The target was a DUF1617 family protein from Bacillaceae, possibly a single domain of it.

Target sequence: MKIAIENGKLVGCISVLEKLQIKGLKSIHRTRLANILIENLKRVSKEEEQLKKDHSKKDEKGEAIVIDGKYDVEDMDALKEDMDKFLKETVVIEGGDSPVFLKSVKQSLEESEVEWVGKESYDYAYLYEAFENSENPKEENK

Starting binder sequence: DAVVAFYLDQLREAAEEYSPSEVMPYLNALLDYKRRLAAGEGSPEELERELRRQFEEYERELRAQQ

Folding the sequences together gives this model.
Amino acid sequence: MKIAIENGKLVGCISVLEKLQIKGLKSIHRTRLANILIENLKRVSKEEEQLKKDHSKKDEKGEAIVIDGKYDVEDMDALKEDMDKFLKETVVIEGGDSPVFLKSVKQSLEESEVEWVGKESYDYAYLYEAFENSENPKEENK
Amino acid sequence: DAVVAFYLDQLREAAEEYSPSEVMPYLNALLDYKRRLAAGEGSPEELERELRRQFEEYERELRAQQ
């Protein structure tokens, strides 16, 4: 079992996982997935920072110029295009030879009695669909 | 933990408007809170007060960018 989560969805998925009201081994499995996503978010944050630096104006020493705590971006449309692509890239999480860990988390999502309200319901649905796609992959149209 | 749940909600709301690198300080503050609480590095009340102050500071900085 493999799940793919977009870089831009990592925080929402972490939040859903942390709100699950579970104990024991199910909680260990949930925390394991959450920690994997957190480590990926740390890497994604660093890569995003580098992307912003690459698009910024440079001083005489070649360092990215910062104005009021923000990079002085040379071409905002170019940065936006790269950022949109970057945030849609996915992180792949594998259960390896033991699918128990990811199946345990999927079951906890299915059995959850948490009331997902407002925008939380979209984050829940996104994460659940990532598990659904891993078990029942949809064929790409053309 | 109710404190964690509350600040995760704040973090999630920020992530709807801001990028991963912009919200990373929120996550770092929350993780530091959890680590210190588990290690007994301060009273729960002191640790929550510091977490609240950090979140308020980061929110102010992000609003100033808009």

All structures and effects described here were computed, not measured.

## Design 1

The binder mutations were alanine 5 to isoleucine, serine 21 to isoleucine and tyrosine 58 to lysine. Only Ser21 had steady contacts, packing against target Ser45 and Glu48 and hydrogen bonding to Glu48 and Lys52. Compared with the starting binder, the mutations produced tighter predicted binding, and this design became the reference.

Ile5 reached target Lys19, while Lys58 made no lasting contact. Ile21 lost the side-chain hydrogen bonds, kept a backbone bond to Glu48 and packed against Glu48 and Glu49. Added nonpolar surface may have helped, although no mutation was tested alone.

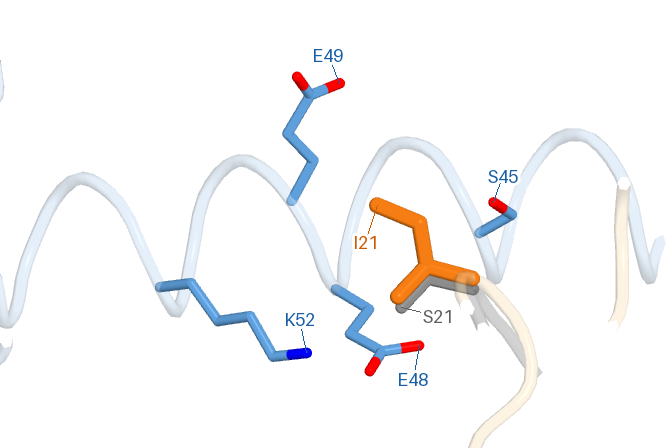
Serine 21 to isoleucine near target Ser45, Glu48, Glu49 and Lys52, with the old side chain gray, the new one orange and target residues blue. These views use one predicted model apiece and draw its polar contacts as dashes; only those that persist from model to model count as bonds in the text.

## Design 2

Binder alanine 15, which rested against target Val11, was mutated to glycine. Predicted binding was greatly diminished, and the binder could not be placed reliably. Losing a methyl group and loosening the first helix may have been too costly in this sequence context.

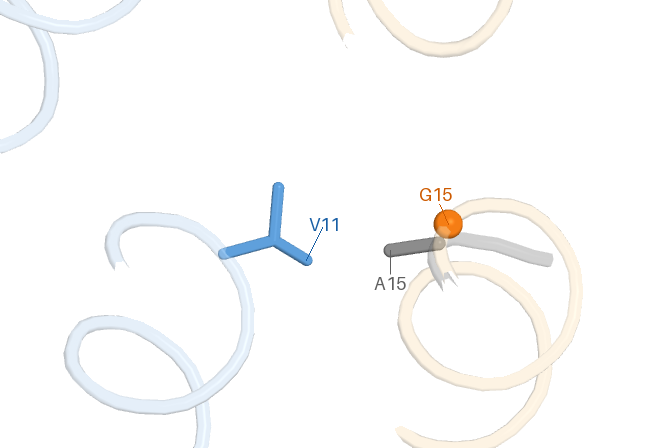
Alanine 15 to glycine beside target Val11.

## Design 3

This binder carried leucine 11 to isoleucine, glutamate 16 to leucine, isoleucine 21 to phenylalanine and methionine 24 to leucine. The original residues contacted, respectively, target Val11, Lys119, Glu48 and Glu49, and a patch of Leu41, Lys42 and Ser45. Predicted affinity fell sharply, leaving no dependable pose. Leucine could not preserve the salt bridge from Glu16 to target Lys119, one of several possible causes.

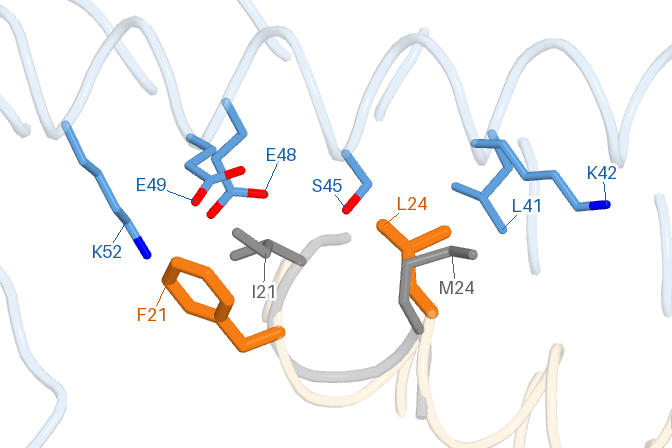
Isoleucine 21 to phenylalanine and methionine 24 to leucine, overlaid on the earlier pose near target Leu41, Lys42, Glu48 and Glu49.

## Design 4

The binder mutations were arginine 12 to isoleucine, proline 20 to glycine, isoleucine 21 to valine and methionine 24 to asparagine. Arg12 had touched target Ser15, and Pro20 had packed against target Leu41, Val44 and Leu87, beside the Ile21 and Met24 contacts. The set produced far looser predicted binding than the reference, with an uncertain pose. Shrinking three side chains near the start of the second helix probably removed nonpolar packing.

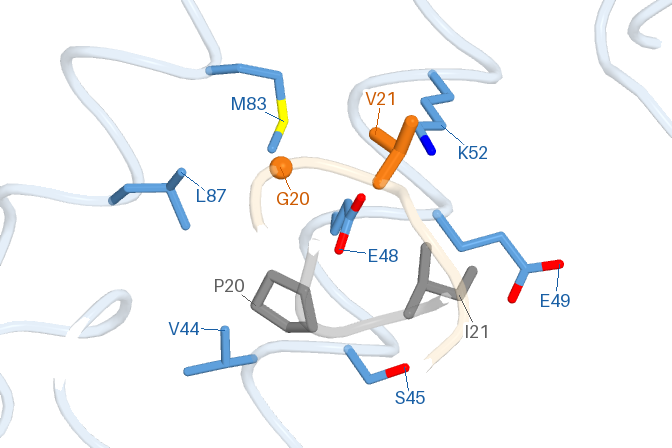
Proline 20 to glycine and isoleucine 21 to valine, overlaid on the earlier pose near target Val44, Glu48 and Leu87.

## Design 5

This binder combined leucine 8 to isoleucine, alanine 15 to glutamine, glutamate 16 to serine and lysine 34 to arginine. Leu8 had touched target Ser15 and Glu18, and Ala15 target Val11; Glu16 and Lys34 had formed salt bridges with target Lys119 and Glu18. Modelled binding was severely diminished, and no credible complex emerged. Glutamine may have crowded Val11, and serine lacked the charge to pair with Lys119.

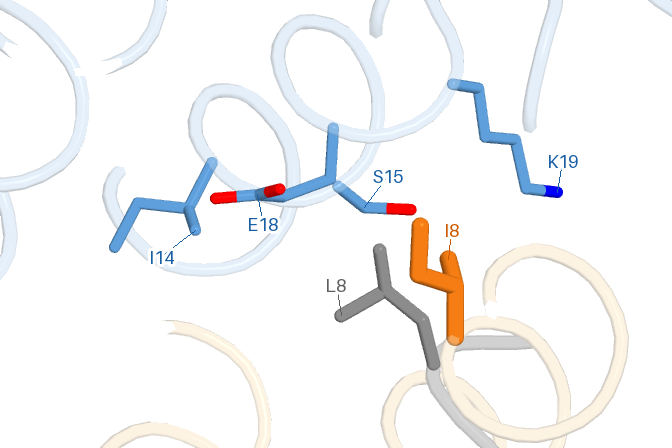
Leucine 8 to isoleucine near target Ile14, Ser15, Glu18 and Lys19.

## Design 6

The binder received serine 19 to lysine, isoleucine 21 to arginine, methionine 24 to tyrosine and glutamine 65 to glutamate. Ser19 and Ile21 had hydrogen bonded to target Glu48, Met24 had covered the Leu41 patch, and Gln65 had touched target Lys70. Expected affinity fell steeply, and the pose was unresolved. Although the new charges appeared complementary, the larger side chains at 19, 21 and 24 may not have fitted.

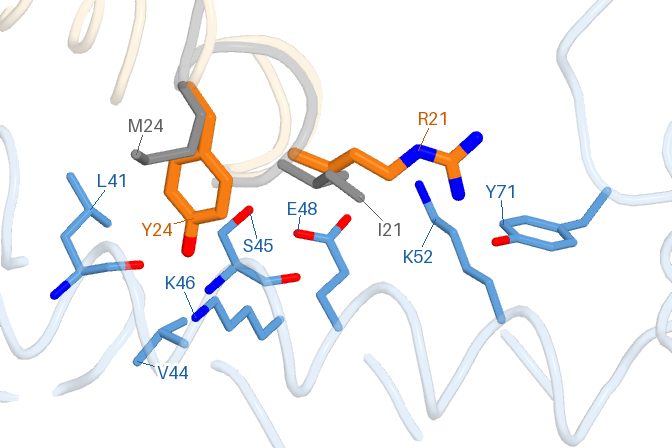
Isoleucine 21 to arginine and methionine 24 to tyrosine, overlaid on the earlier pose near target Leu41, Ser45, Glu48 and Lys52.

## Design 7

Binder asparagine 28, which had no steady target contact, was mutated to aspartate. Compared with the reference, this produced much looser predicted binding and no trustworthy pose. The contacts offered no explanation.

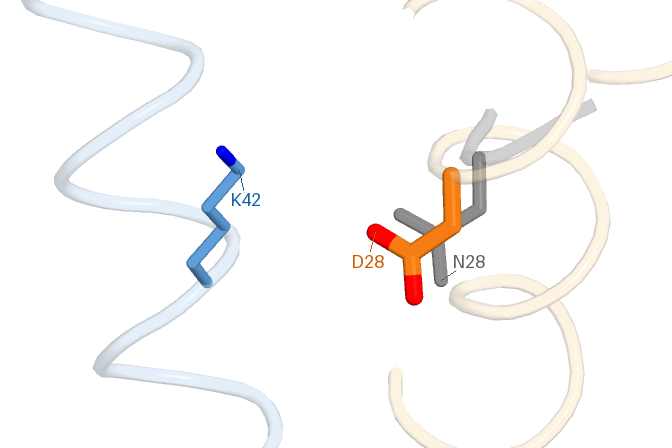
Asparagine 28 to aspartate near target Lys42.

## Design 8

The binder mutations were alanine 15 to methionine, isoleucine 21 to valine and leucine 31 to alanine. These positions had contacted, in order, target Val11, Glu48 and Glu49, and Ile38. Predicted binding was greatly diminished, with the binder's placement in doubt. Methionine may have been too bulky beside Val11, or alanine too short to reach Ile38.

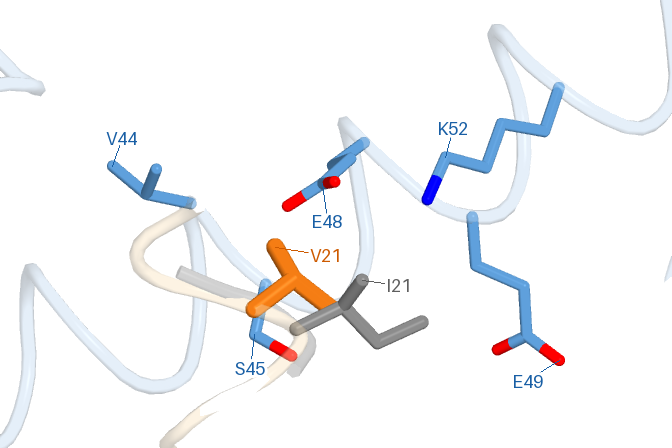
Isoleucine 21 to valine, overlaid on the earlier pose near target Ser45, Glu48 and Glu49.

## Design 9

Binder leucine 27, which packed against target Leu41, was mutated to isoleucine. Computed affinity fell sharply, and no reliable pose remained. Because the two residues match in size and are both nonpolar, the site appeared sensitive to shape.

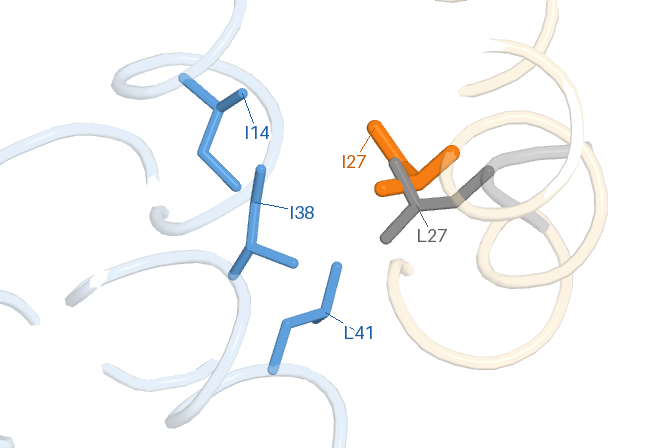
Leucine 27 to isoleucine near target Ile14, Ile38 and Leu41.

## Design 10

This binder carried isoleucine 21 to valine, leucine 27 to lysine and leucine 31 to arginine. Ile21 had lain against target Glu48 and Glu49, and the leucines against target Leu41 and Ile38. The mutations produced far looser predicted binding than the reference, without a settled pose. Placing two charges against a hydrophobic surface was a likely cause.

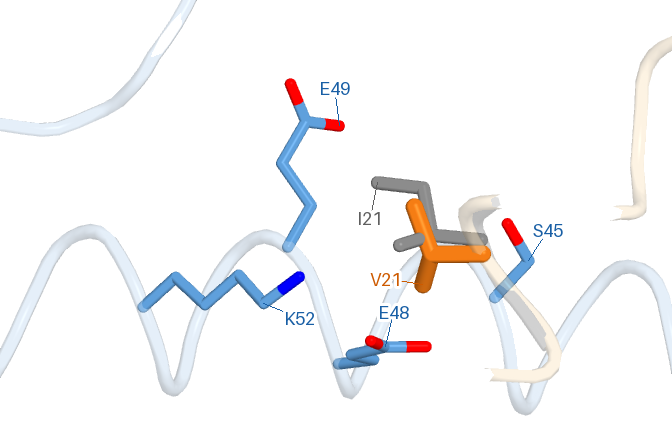
Isoleucine 21 to valine, overlaid on the earlier pose near target Glu48, Glu49 and Lys52.

## Design 11

The binder mutations were aspartate 9 to glutamate, glutamate 16 to aspartate and leucine 31 to valine. Asp9 had paired with target Lys19 close to the like-charged Glu120, Glu16 had paired with target Lys119, and Leu31 had touched target Ile38. Modelled binding was strongly diminished, and the pose was indeterminate. All charges were conserved, suggesting that side-chain reach or shape mattered.

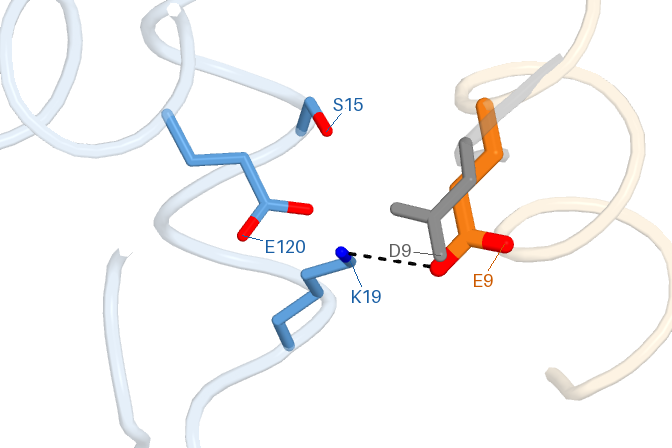
Aspartate 9 to glutamate near target Ser15, Lys19 and Glu120.

## Design 12

Binder leucine 27, in contact with target Leu41, was mutated to valine. Predicted affinity rose, and this design became the reference, retaining the mutations of design 1.

Val27 only grazed Leu41, so added contact at this position did not explain the gain. Valine is branched like isoleucine but one carbon smaller, and may have let the surrounding interface settle more comfortably.

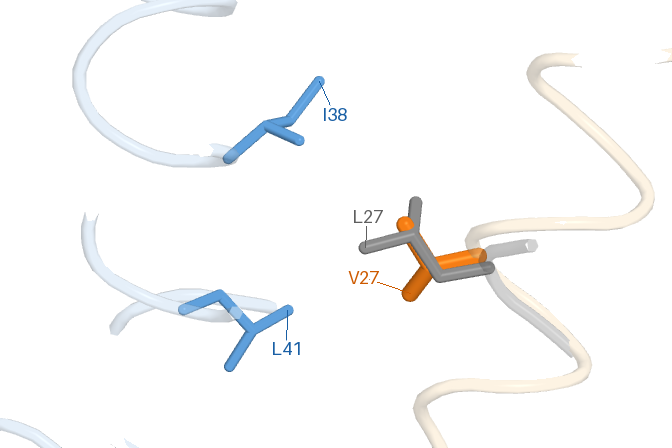
Leucine 27 to valine near target Ile38 and Leu41.

## Design 13

This binder combined asparagine 28 to aspartate, aspartate 32 to glutamate and leucine 62 to asparagine. Asn28 had brushed target Lys42, and the others had no steady target contact. The set produced much looser predicted binding than the reference. Asp28 still brushed Lys42, and Glu32 and Asn62 formed no lasting contacts, leaving the loss unexplained.

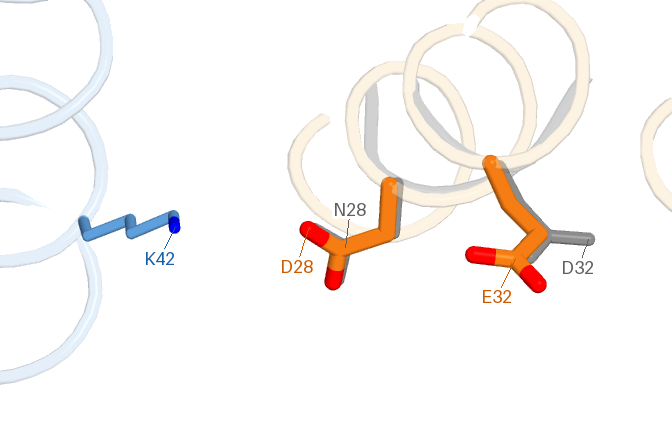
Asparagine 28 to aspartate and aspartate 32 to glutamate, shown with target Lys42.

## Design 14

The binder mutations were isoleucine 21 to aspartate, methionine 24 to glutamate and lysine 34 to arginine. Ile21 had packed against target Ser45, Glu48 and Glu49, Met24 had covered the Leu41 patch, and Lys34 had paired with target Glu18. Predicted binding was greatly diminished, and no convincing pose was found. Asp21 may have been repelled by the target glutamates, and Glu24 probably suited the nonpolar Leu41 poorly.

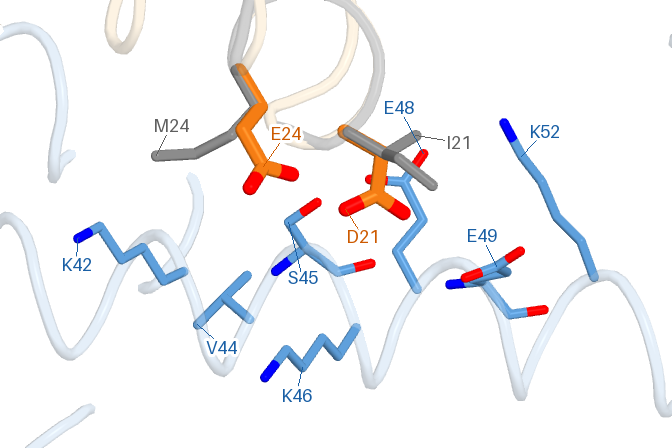
Isoleucine 21 to aspartate and methionine 24 to glutamate, overlaid on the earlier pose near target Lys42, Ser45, Glu48 and Glu49.

## Design 15

The binder received tyrosine 7 to phenylalanine, alanine 15 to glycine, asparagine 28 to aspartate and leucine 30 to phenylalanine. Ala15 had packed against target Val11 and Asn28 had brushed target Lys42; the other two had no steady contact. Predicted affinity rose, and this design became the reference.

Phe7 made no steady contact, while Gly15, Asp28 and Phe30 lightly touched target Val11, Lys42 and Glu18, respectively. Elsewhere, binder Leu8 gained a backbone hydrogen bond to target Ser15, and binder Arg12 gained packing against target Ser15 and Asp123, suggesting that the first helix had shifted. Gly15 and Asp28 had each been unfavorable alone, so their effects apparently depended on the surrounding sequence. No single mutation could be credited.

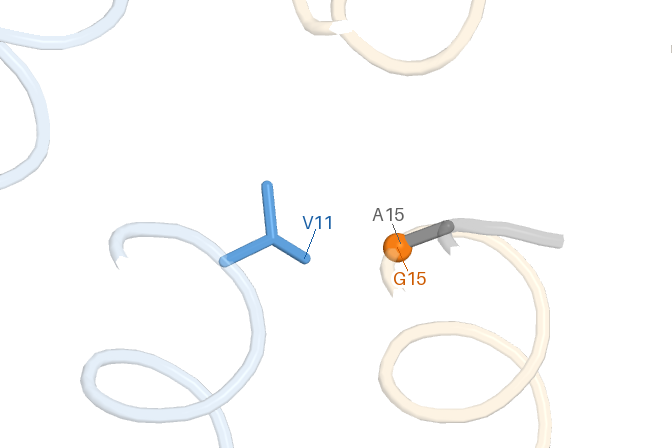
Alanine 15 to glycine beside target Val11.

## Design 16

Binder methionine 24, which packed against target Leu41 and Lys42, was mutated to isoleucine. Compared with the reference, this produced far looser predicted binding and an unreliable pose. Every design replacing Met24 fared poorly, suggesting that its long, flexible, unbranched side chain suited this patch, although only this design isolated the position.

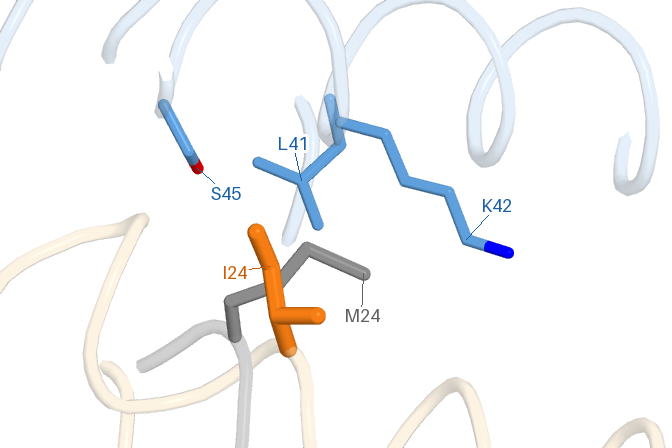
Methionine 24 to isoleucine near target Leu41, Lys42 and Ser45.

## Overall result

Design 15 was the best, combining its own mutations with those of designs 1 and 12. Its interface was modelled with confidence, and its predicted binding was far stronger than that of the starting binder.

Final binder sequence: DAVVIFFLDQLREAGEEYSPIEVMPYVDAFLDYKRRLAAGEGSPEELERELRRQFEEKERELRAQQ

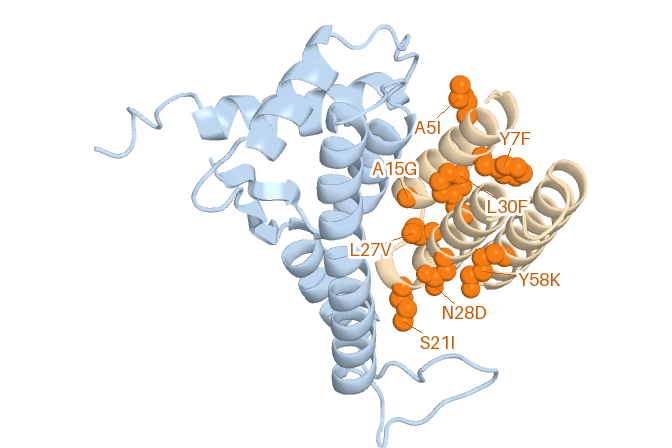
The final complex, with the target pale blue, the binder pale orange and side chains that differ from the start as orange spheres.

The predictions favored a closely fitted nonpolar core. Binder Pro20, Met24, Val27 and Leu31 covered target Ile38, Leu41, Val44 and Leu87, while binder Leu11 and Val23 met target Val11. The clearest preferences were methionine at 24 and valine at 27. The best design also had isoleucine at 21, against target Glu48 and Glu49, and a very small residue at 15.

Around this core, the favored design paired binder Asp9, Arg12, Glu16 and Lys34 with target Lys19, Asp123, Lys119 and Glu18, respectively. Binder Leu8, Ser19 and Gln65 added hydrogen bonds to target Ser15, Glu48 and Lys70. None of these contacts was tested individually.

The predictions argued against isoleucine at 24 or 27 and, from combined mutations only, against charges in the core, bulk at 15, shorter side chains at 16 or 31, and replacement of Ile21. Gly15 and Asp28 were favored only as part of the final combination.